# An antibody Fv against a phage minor tail protein

An arginine flanked by threonine and glycine marked the binding site on this minor tail protein from an unclassified Caudoviricetes phage. Its side chain offers a partner both a positive charge and a long hydrocarbon stem. Around it lay a surface made mostly of loops, with a few strand residues.

Target sequence: MGYTYTDFAGLRVPDENAADDVPADLSFLAEQLDTALVLKATTVADRDSKFYDAPSGVICVVRATPSGTVSGVYIKTGNEGTATWGTLWEPPSALELTQITLNDQFTTRGTPTYDPGVYREPGGIFAQMSGAIVRVDGGQIASSSVIGYLPSGFLPLRPANDFAVAITSSSTYTTSEPKVSLSGDGTITYYGTPTNWVGFDSIRYFLAQS

Starting Fv: VH: QVQLQESGPGLVKPSETLSLTCTVSGFSVSDDNLHWVRQAPGKGLEWLGVIEFGGDEHYNTPFTSRLTISVDTSKNQFSLKLSSVTAADTAVYYCARQTYKNDFHWGQGTLVTVSS VL: EIVLTQSPDFQSVTPKEKVTITCRASQSVKKRLHWYQQKPDQSPKLLIKHASYSQSGIPSRFSGSGSGTDFTLTINSLEAEDAATYYCQQLYSFPITFGQGTKLEIK

Computed backbone of the complex, before any changes:
Amino acid sequence: MGYTYTDFAGLRVPDENAADDVPADLSFLAEQLDTALVLKATTVADRDSKFYDAPSGVICVVRATPSGTVSGVYIKTGNEGTATWGTLWEPPSALELTQITLNDQFTTRGTPTYDPGVYREPGGIFAQMSGAIVRVDGGQIASSSVIGYLPSGFLPLRPANDFAVAITSSSTYTTSEPKVSLSGDGTITYYGTPTNWVGFDSIRYFLAQS
Amino acid sequence: QVQLQESGPGLVKPSETLSLTCTVSGFSVSDDNLHWVRQAPGKGLEWLGVIEFGGDEHYNTPFTSRLTISVDTSKNQFSLKLSSVTAADTAVYYCARQTYKNDFHWGQGTLVTVSS
Amino acid sequence: EIVLTQSPDFQSVTPKEKVTITCRASQSVKKRLHWYQQKPDQSPKLLIKHASYSQSGIPSRFSGSGSGTDFTLTINSLEAEDAATYYCQQLYSFPITFGQGTKLEIK
């Protein structure tokens, strides 16, 4: 019987040979669109309530204010009768530095500017460290020094992670390659030639997905 | 061997700009954080501001509109300009170096009197 | 802005006695606190950095302690040359601030 399909969305339309039944054709078109539209909500709560019975795969755009930008874009990952959504996009929040916990022998290099800490990158897959440390007593940071601990919620995905790091050289520099190790329990350890300071800006790692 | 020495006019007229230079030796002005601190006669220490080795500048709140700190790496000097001075700006002015280990090294200080 | 409050403002002290000067911060500065000695007509001299670490050449009678908001400078056996004004300085956040000073005199 007489149907064709649109080029992009594949919507069924009657052709010249179709039966003359406008209400049926309009109802069919409406049903095709009902599962293909990008849905809209004002809040995440509004999204969850209005589209509780929507099938998985629908996309919802959330806009918090009528004149504002999009607050988020989501895809339904759960079936009908759930409020289970995945995030496709949210605007970047302001990056917040979460401080690492330093052992008492360490402090910030050139305080207050180089506070050591970690940022959570958008998407929640990566973290980026920042800052630099020195010893409080003015001595050199020895190899195998436990510097401190990553904050809760910033543990690495893998139990052992090594990163090349910036240090200051001494006049007696050896061939030991400077690194910082991050353990799965969040322990931060320096390995390398004794150094006056250790920088963390090179450290970007996968977050544990708990 | 680390030395800092303040220099500039000891007398400045009200409403004019106070200009001081700190000449340093034993380190490079590009390597450390460079501070200005003042002390009114008989009073305590007042932090004015810093220019950090990365170029960032921070000023104490009352001075943000009239204080500038700058560096001349070719002369190994850094300087202070304080505009629109009054008698309340009469003080001993110190330059100071903050090392990466947070040690502080101070100049001898220079008295600046604001008077007509 | 972090306010540092020293106590006492002034103290007249007998030689050989133990002197304790306190510095209280309006919020935690962790260990990012320095102590200075300033004699009349001289620049400040750094005594103690990071709350408790003495600078090279500082007499062993000077010691510092504390963390967070409460800090102490101790002179265990005061000498006549220790007559000076003492300041604490925080380096935890901008603006960098000093305590109001503690003047010690010899009886």

All structures and binding effects described here were computed, and none was measured. Binder residues carry HC (heavy chain) or LC (light chain), while unprefixed residues belong to the target. Numbering is sequential along each chain.

At the start, CDR-H2 and CDR-H3 both met Arg109, and the light chain reached Gln99, Pro112, Asp115 and the area around Val136. This Fv was the first working design, the best so far against which a replacement was judged.

## Design 1: HC N102S

This CDR-H3 replacement left predicted binding about the same. HC Asn102 had hydrogen-bonded to the backbone of Thr108 and Gly110, whereas the shorter serine only grazed Gly110. HC Lys101 also lost its bond to Gly138, but HC Gln98 gained one to the Gly110 backbone, which may have compensated. The working design kept asparagine.

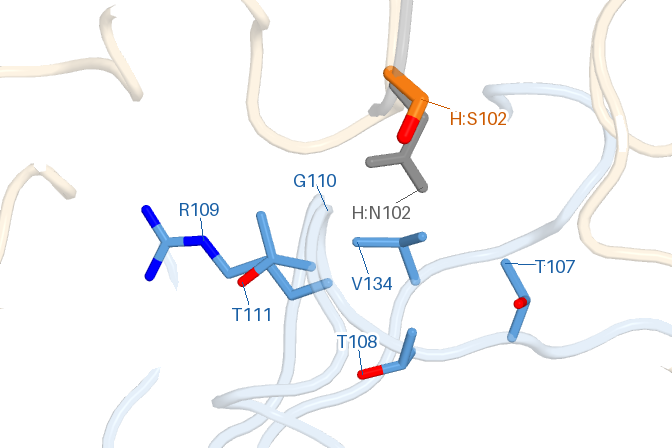
HC N102S beside Thr108, Gly110 and Thr111, with the old side chain gray, the new one orange and target residues blue. The close-ups each come from a single predicted structure, whose polar contacts are dashed; a bond that most other predictions lack is treated as absent in the text.

## Design 2: LC Y53N

Asparagine at this CDR-L2 position brought neither a predicted gain nor a loss. Like LC Tyr53, it rested against Val136 and Asp137, suggesting that this contact did not require an aromatic ring. The replacement was not carried forward.

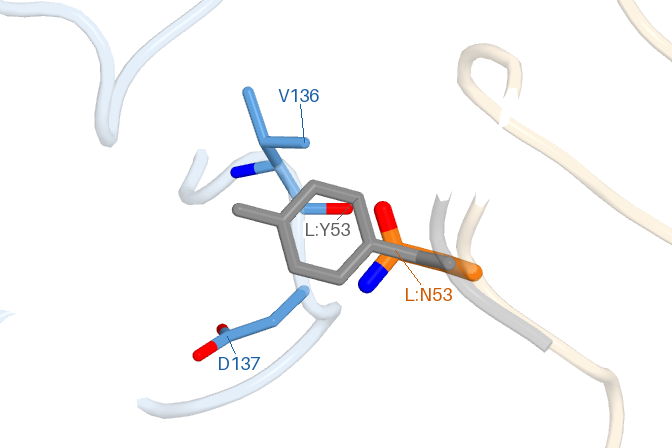
LC Y53N beside Val136 and Asp137.

## Design 3: HC Y100P

Proline in CDR-H3 was predicted to weaken binding greatly. HC Tyr100 had lain against Arg109, Asn196 and Trp197 and hydrogen-bonded to Asn196. The variant could not be placed reliably on the target, so its contacts were unknown. Proline has little reach and restricts the backbone, and either property could have hurt. Tyrosine stayed.

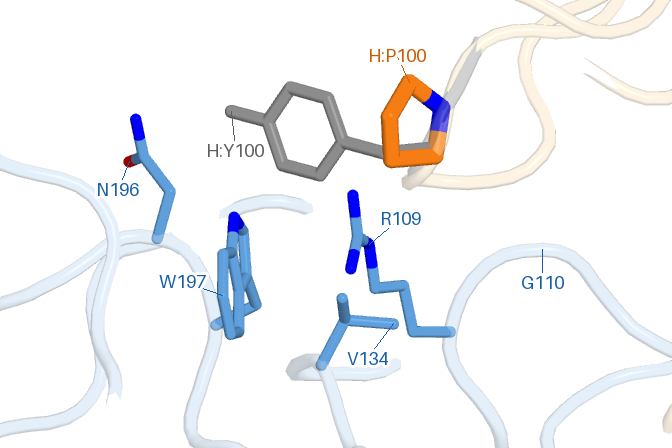
HC Y100P laid onto the earlier design's pose, near Arg109, Asn196 and Trp197.

## Design 4: HC E52F

A large predicted loss followed this CDR-H2 replacement. HC Glu52 had both touched and hydrogen-bonded to Thr113, and with phenylalanine no dependable binding arrangement emerged. A bulky ring with no polar atoms was probably a poor partner for that threonine. The working design was unchanged.

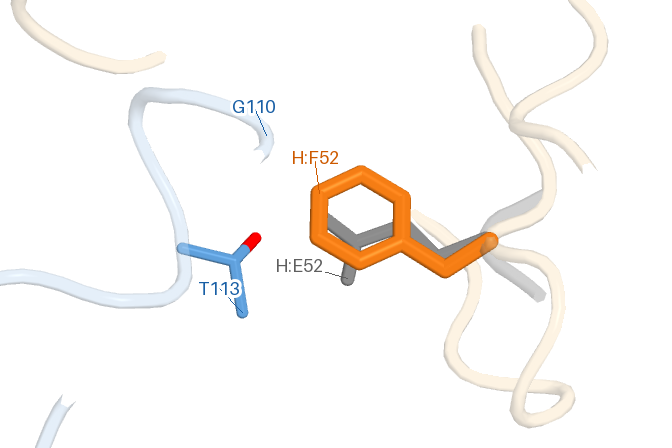
HC E52F superimposed on the earlier design's pose, near Gly110 and Thr113.

## Design 5: LC K30E

Reversing this CDR-L1 charge was predicted to boost binding. LC Lys30 had hydrogen-bonded to Gln99, yet the glutamate made no lasting target contact. The additions came elsewhere: HC Asn33 formed hydrogen bonds to Thr113 and the Gly110 backbone, and LC Leu91 settled against Thr111.

Giving up a peripheral bond may have let the Fv sit better on the central loop, although the local contacts alone did not explain the gain. LC Glu30 entered the working design.

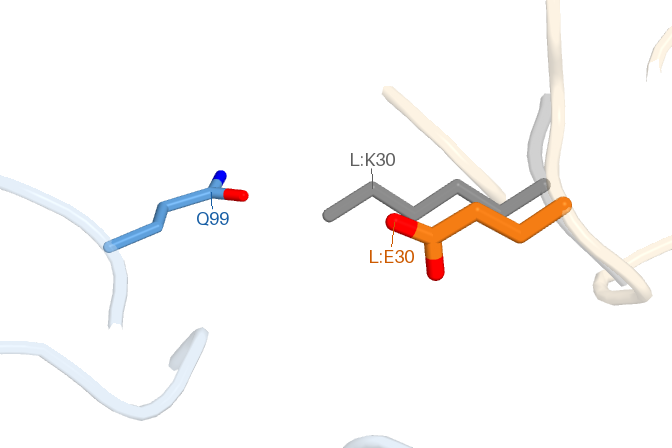
LC K30E beside Gln99.

## Design 6: LC Y53A + LC L91V

With these smaller side chains in CDR-L2 and CDR-L3, the Fv was expected to be a much weaker binder. LC Tyr53 had covered Val136 and Asp137, while LC Leu91 had met Thr111 through packing and a backbone hydrogen bond. The variant's position on the target was uncertain. Trimming both residues may have removed too much supporting surface, but their effects could not be separated. Neither was kept.

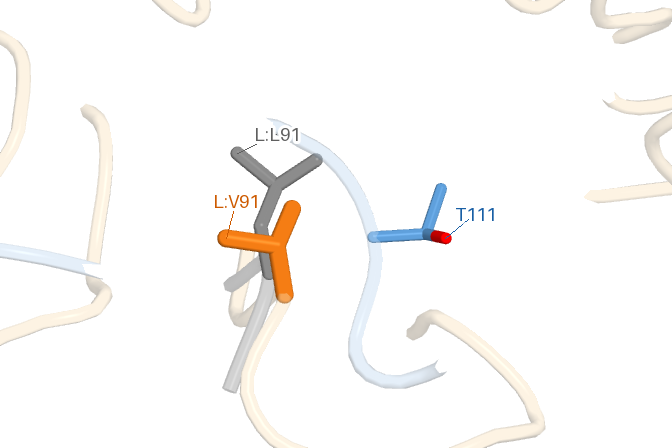
LC L91V beside Thr111.

## Design 7: HC D56R + LC Y53R

Placing arginines in CDR-H2 and CDR-L2 gave a design far inferior by the score. HC Asp56 had made no consistent target contact, and LC Tyr53 had leaned on Val136 and Asp137. No trustworthy complex was obtained, even though Asp137 might seem a natural partner for arginine. Added bulk or positive charge at either position could have been responsible, and both replacements were dropped.

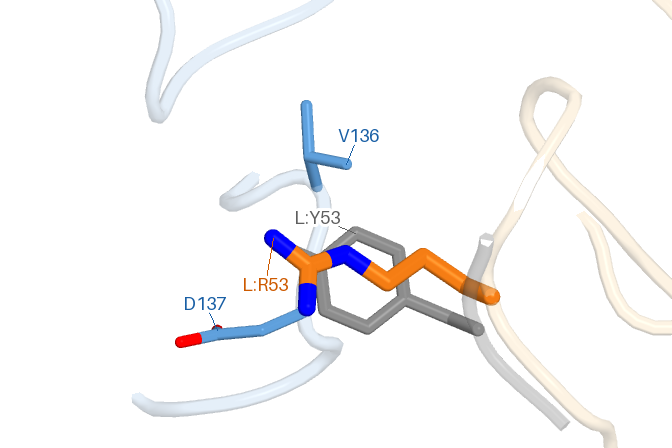
LC Y53R beside Val136 and Asp137.

## Design 8: HC Y100E

Glutamate at this CDR-H3 position was predicted to strengthen binding. It gave up the tyrosine's contacts with Val134 and Asn196 but stayed against Arg109 and Trp197, and the main-chain hydrogen bond with Gly110 survived. Its carboxylate added a salt bridge to Arg109 and a hydrogen bond to Trp197, while neighbouring HC Lys101 took over the contact with Asn196.

Pairing with the arginine's charge plausibly contributed to the gain. The working design now carried HC Glu100 and LC Glu30.

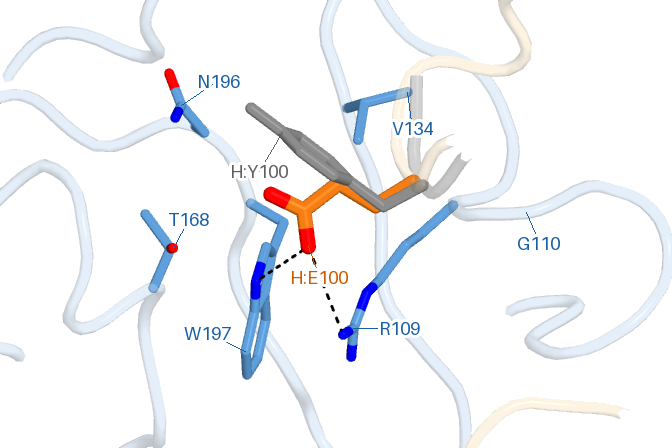
HC Y100E among Arg109, Gly110, Asn196 and Trp197.

## Design 9: HC K101F

Replacing the next CDR-H3 residue with phenylalanine produced a predicted gain. HC Lys101 had hydrogen-bonded to Asn196 and the Gly138 backbone. The ring lost those bonds but still touched both residues and also reached Val134. Elsewhere, framework residue LC Lys49 gained a bond to the Val136 backbone, while HC Asn33 lost its bond to Thr113, HC Glu100 its bond to Trp197, and HC Gln98 its contact with Gly110.

Surface hydrogen bonds compete with water, so covering nonpolar Val134 may have been worth more than the bonds surrendered. HC Phe101 was carried forward.

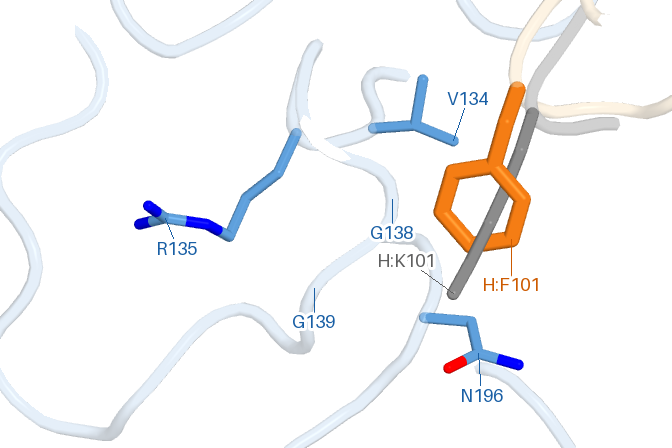
HC K101F among Val134, Gly138 and Asn196.

## Design 10: HC E100W

Tryptophan here was predicted to diminish binding sharply. It touched Val134 and Asn196 but lost the glutamate's packing and salt bridge with Arg109, along with the backbone bond to Gly110. HC Phe101 also parted from Asn196. The large indole probably could not fit while keeping CDR-H3 against Arg109 and Gly110. Glutamate remained.

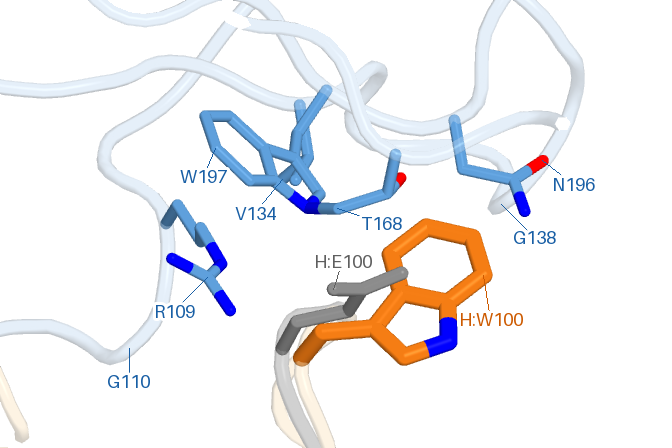
HC E100W among Arg109, Gly110, Val134 and Asn196.

## Design 11: HC E100P + LC E30K

Proline in CDR-H3, combined with a return to lysine in CDR-L1, led to a large predicted loss. HC Pro100 still touched Arg109 but had neither the salt bridge nor the Gly110 bond. LC Lys30 regained its hydrogen bond to Gln99, which the glutamate had only brushed, and LC Lys49 lost its bond to Val136. Both incoming residues had fared worse in earlier single comparisons, so both may have contributed. The pair was set aside.

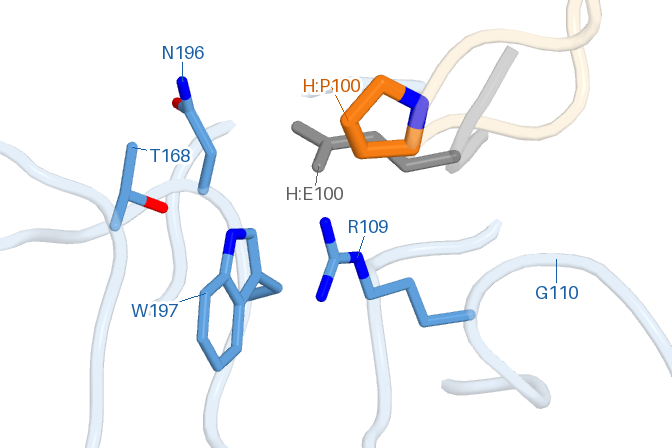
HC E100P near Arg109, Gly110 and Trp197.

## Design 12: HC E100I + LC R32K

This pairing of CDR-H3 and CDR-L1 replacements was superior by the score. HC Ile100 gave up the salt bridge but lay against both Arg109 and Val134 and preserved the backbone bond with Gly110. LC Lys32 maintained the salt bridge that LC Arg32 had made with Asp115, while exchanging contacts with Thr111 for a hydrogen bond to Thr108.

A negative charge at HC position 100 was thus dispensable in this setting, perhaps because nonpolar packing could stand in for it. Neither replacement was tried alone, so the credit belonged to the pair, and both joined the working design.

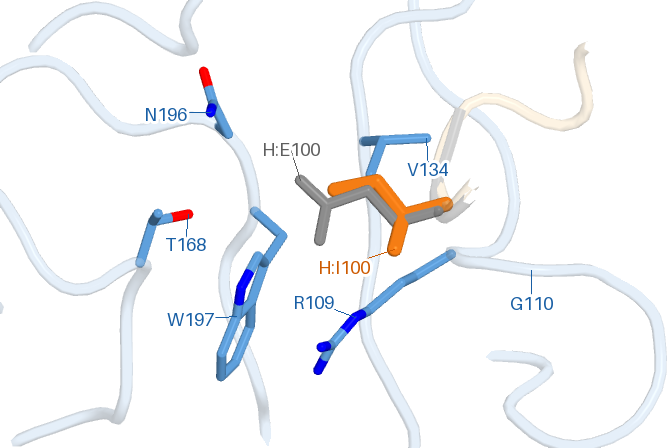
HC E100I among Arg109, Gly110 and Val134.

## Design 13: HC I100P + HC F101K

These adjacent CDR-H3 replacements were expected to make a far weaker binder. HC Pro100 retained the Arg109 contact and the Gly110 bond but touched Trp197 instead of Val134. HC Lys101 met the same residues as phenylalanine and added hydrogen bonds to Gly138 and Asn196. However, the Fv shifted on the target, HC Asn102 lost its packing against Thr111, and LC Lys49 lost its bond to Val136.

A change in loop shape may have outweighed the reasonable local contacts, though the blame could not be divided. Neither replacement was retained.

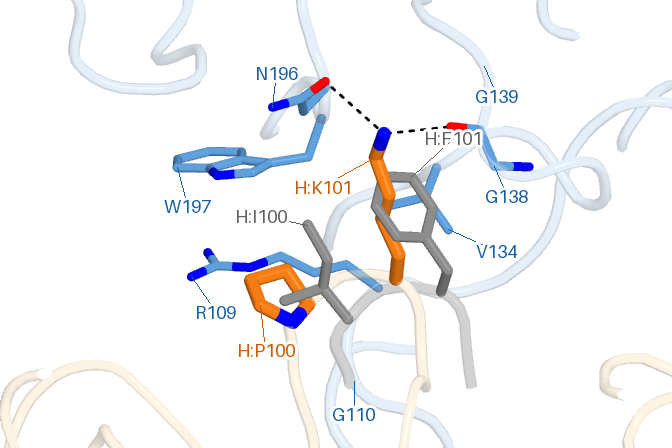
HC I100P + HC F101K among Arg109, Val134, Gly138, Asn196 and Trp197.

## Design 14: LC F94Y

Adding a hydroxyl to this CDR-L3 ring left predicted binding essentially level. Tyrosine sat against Pro112 just as phenylalanine had, and the hydroxyl found no new partner. The working design kept LC Phe94.

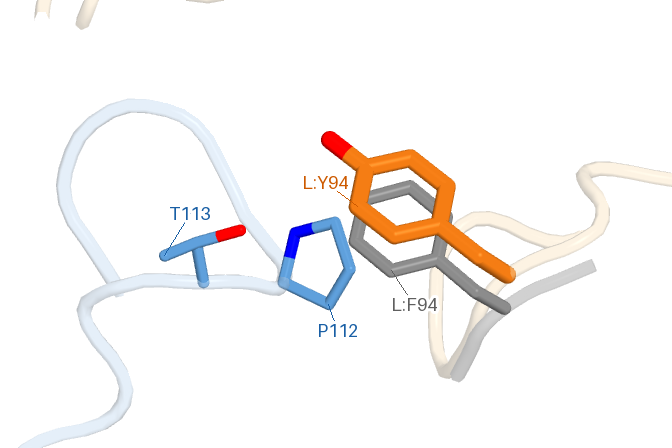
LC F94Y beside Pro112 and Thr113.

## The resulting Fv

Design 12 was the best overall, differing from the start by HC Y100I + HC K101F + LC K30E + LC R32K. It was expected to be a much stronger binder than the starting Fv, and its interface was modelled with confidence.

Final sequences: VH: QVQLQESGPGLVKPSETLSLTCTVSGFSVSDDNLHWVRQAPGKGLEWLGVIEFGGDEHYNTPFTSRLTISVDTSKNQFSLKLSSVTAADTAVYYCARQTIFNDFHWGQGTLVTVSS VL: EIVLTQSPDFQSVTPKEKVTITCRASQSVEKKLHWYQQKPDQSPKLLIKHASYSQSGIPSRFSGSGSGTDFTLTINSLEAEDAATYYCQQLYSFPITFGQGTKLEIK

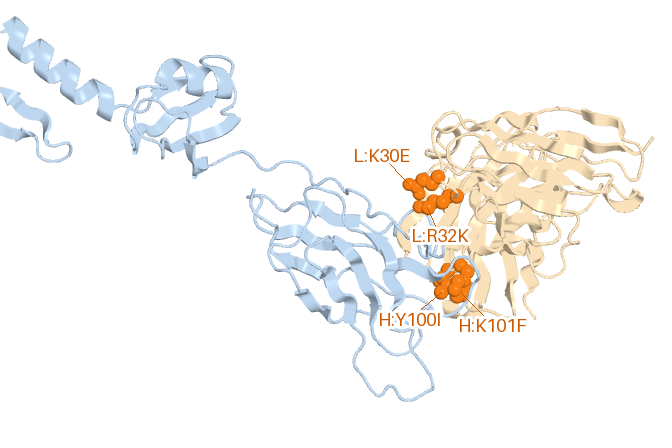
The whole final complex, with the target pale blue, the binder pale orange and side chains that differ from the start as orange spheres.

## What this target wants from a binder

The predictions favored a CDR-H3 held close to Arg109 and Gly110, with nonpolar cover over Val134. At HC position 100, that meant a medium-sized side chain: glutamate pairing with the arginine or, alongside LC Lys32, isoleucine lying against it. Phenylalanine was preferred to lysine at HC position 101, and glutamate to lysine at LC position 30, although each preference cost direct hydrogen bonding.

Around this core, the favored designs kept polar HC Glu52 at Thr113, aromatic HC Phe53 against Arg109 and Tyr114, and a positive residue at LC position 32 facing Asp115. LC Leu91 supported Thr111, and LC Lys49, LC His50 and LC Tyr53 gathered around Val136. Several of these were never varied alone, so their roles were inferred from contacts. HC N102S, LC Y53N and LC F94Y were tolerated without benefit.

The predictions argued against proline or tryptophan at HC position 100 and phenylalanine at HC position 52. They also disfavored shrinking LC positions 53 and 91 together, or placing arginines at both HC position 56 and LC position 53.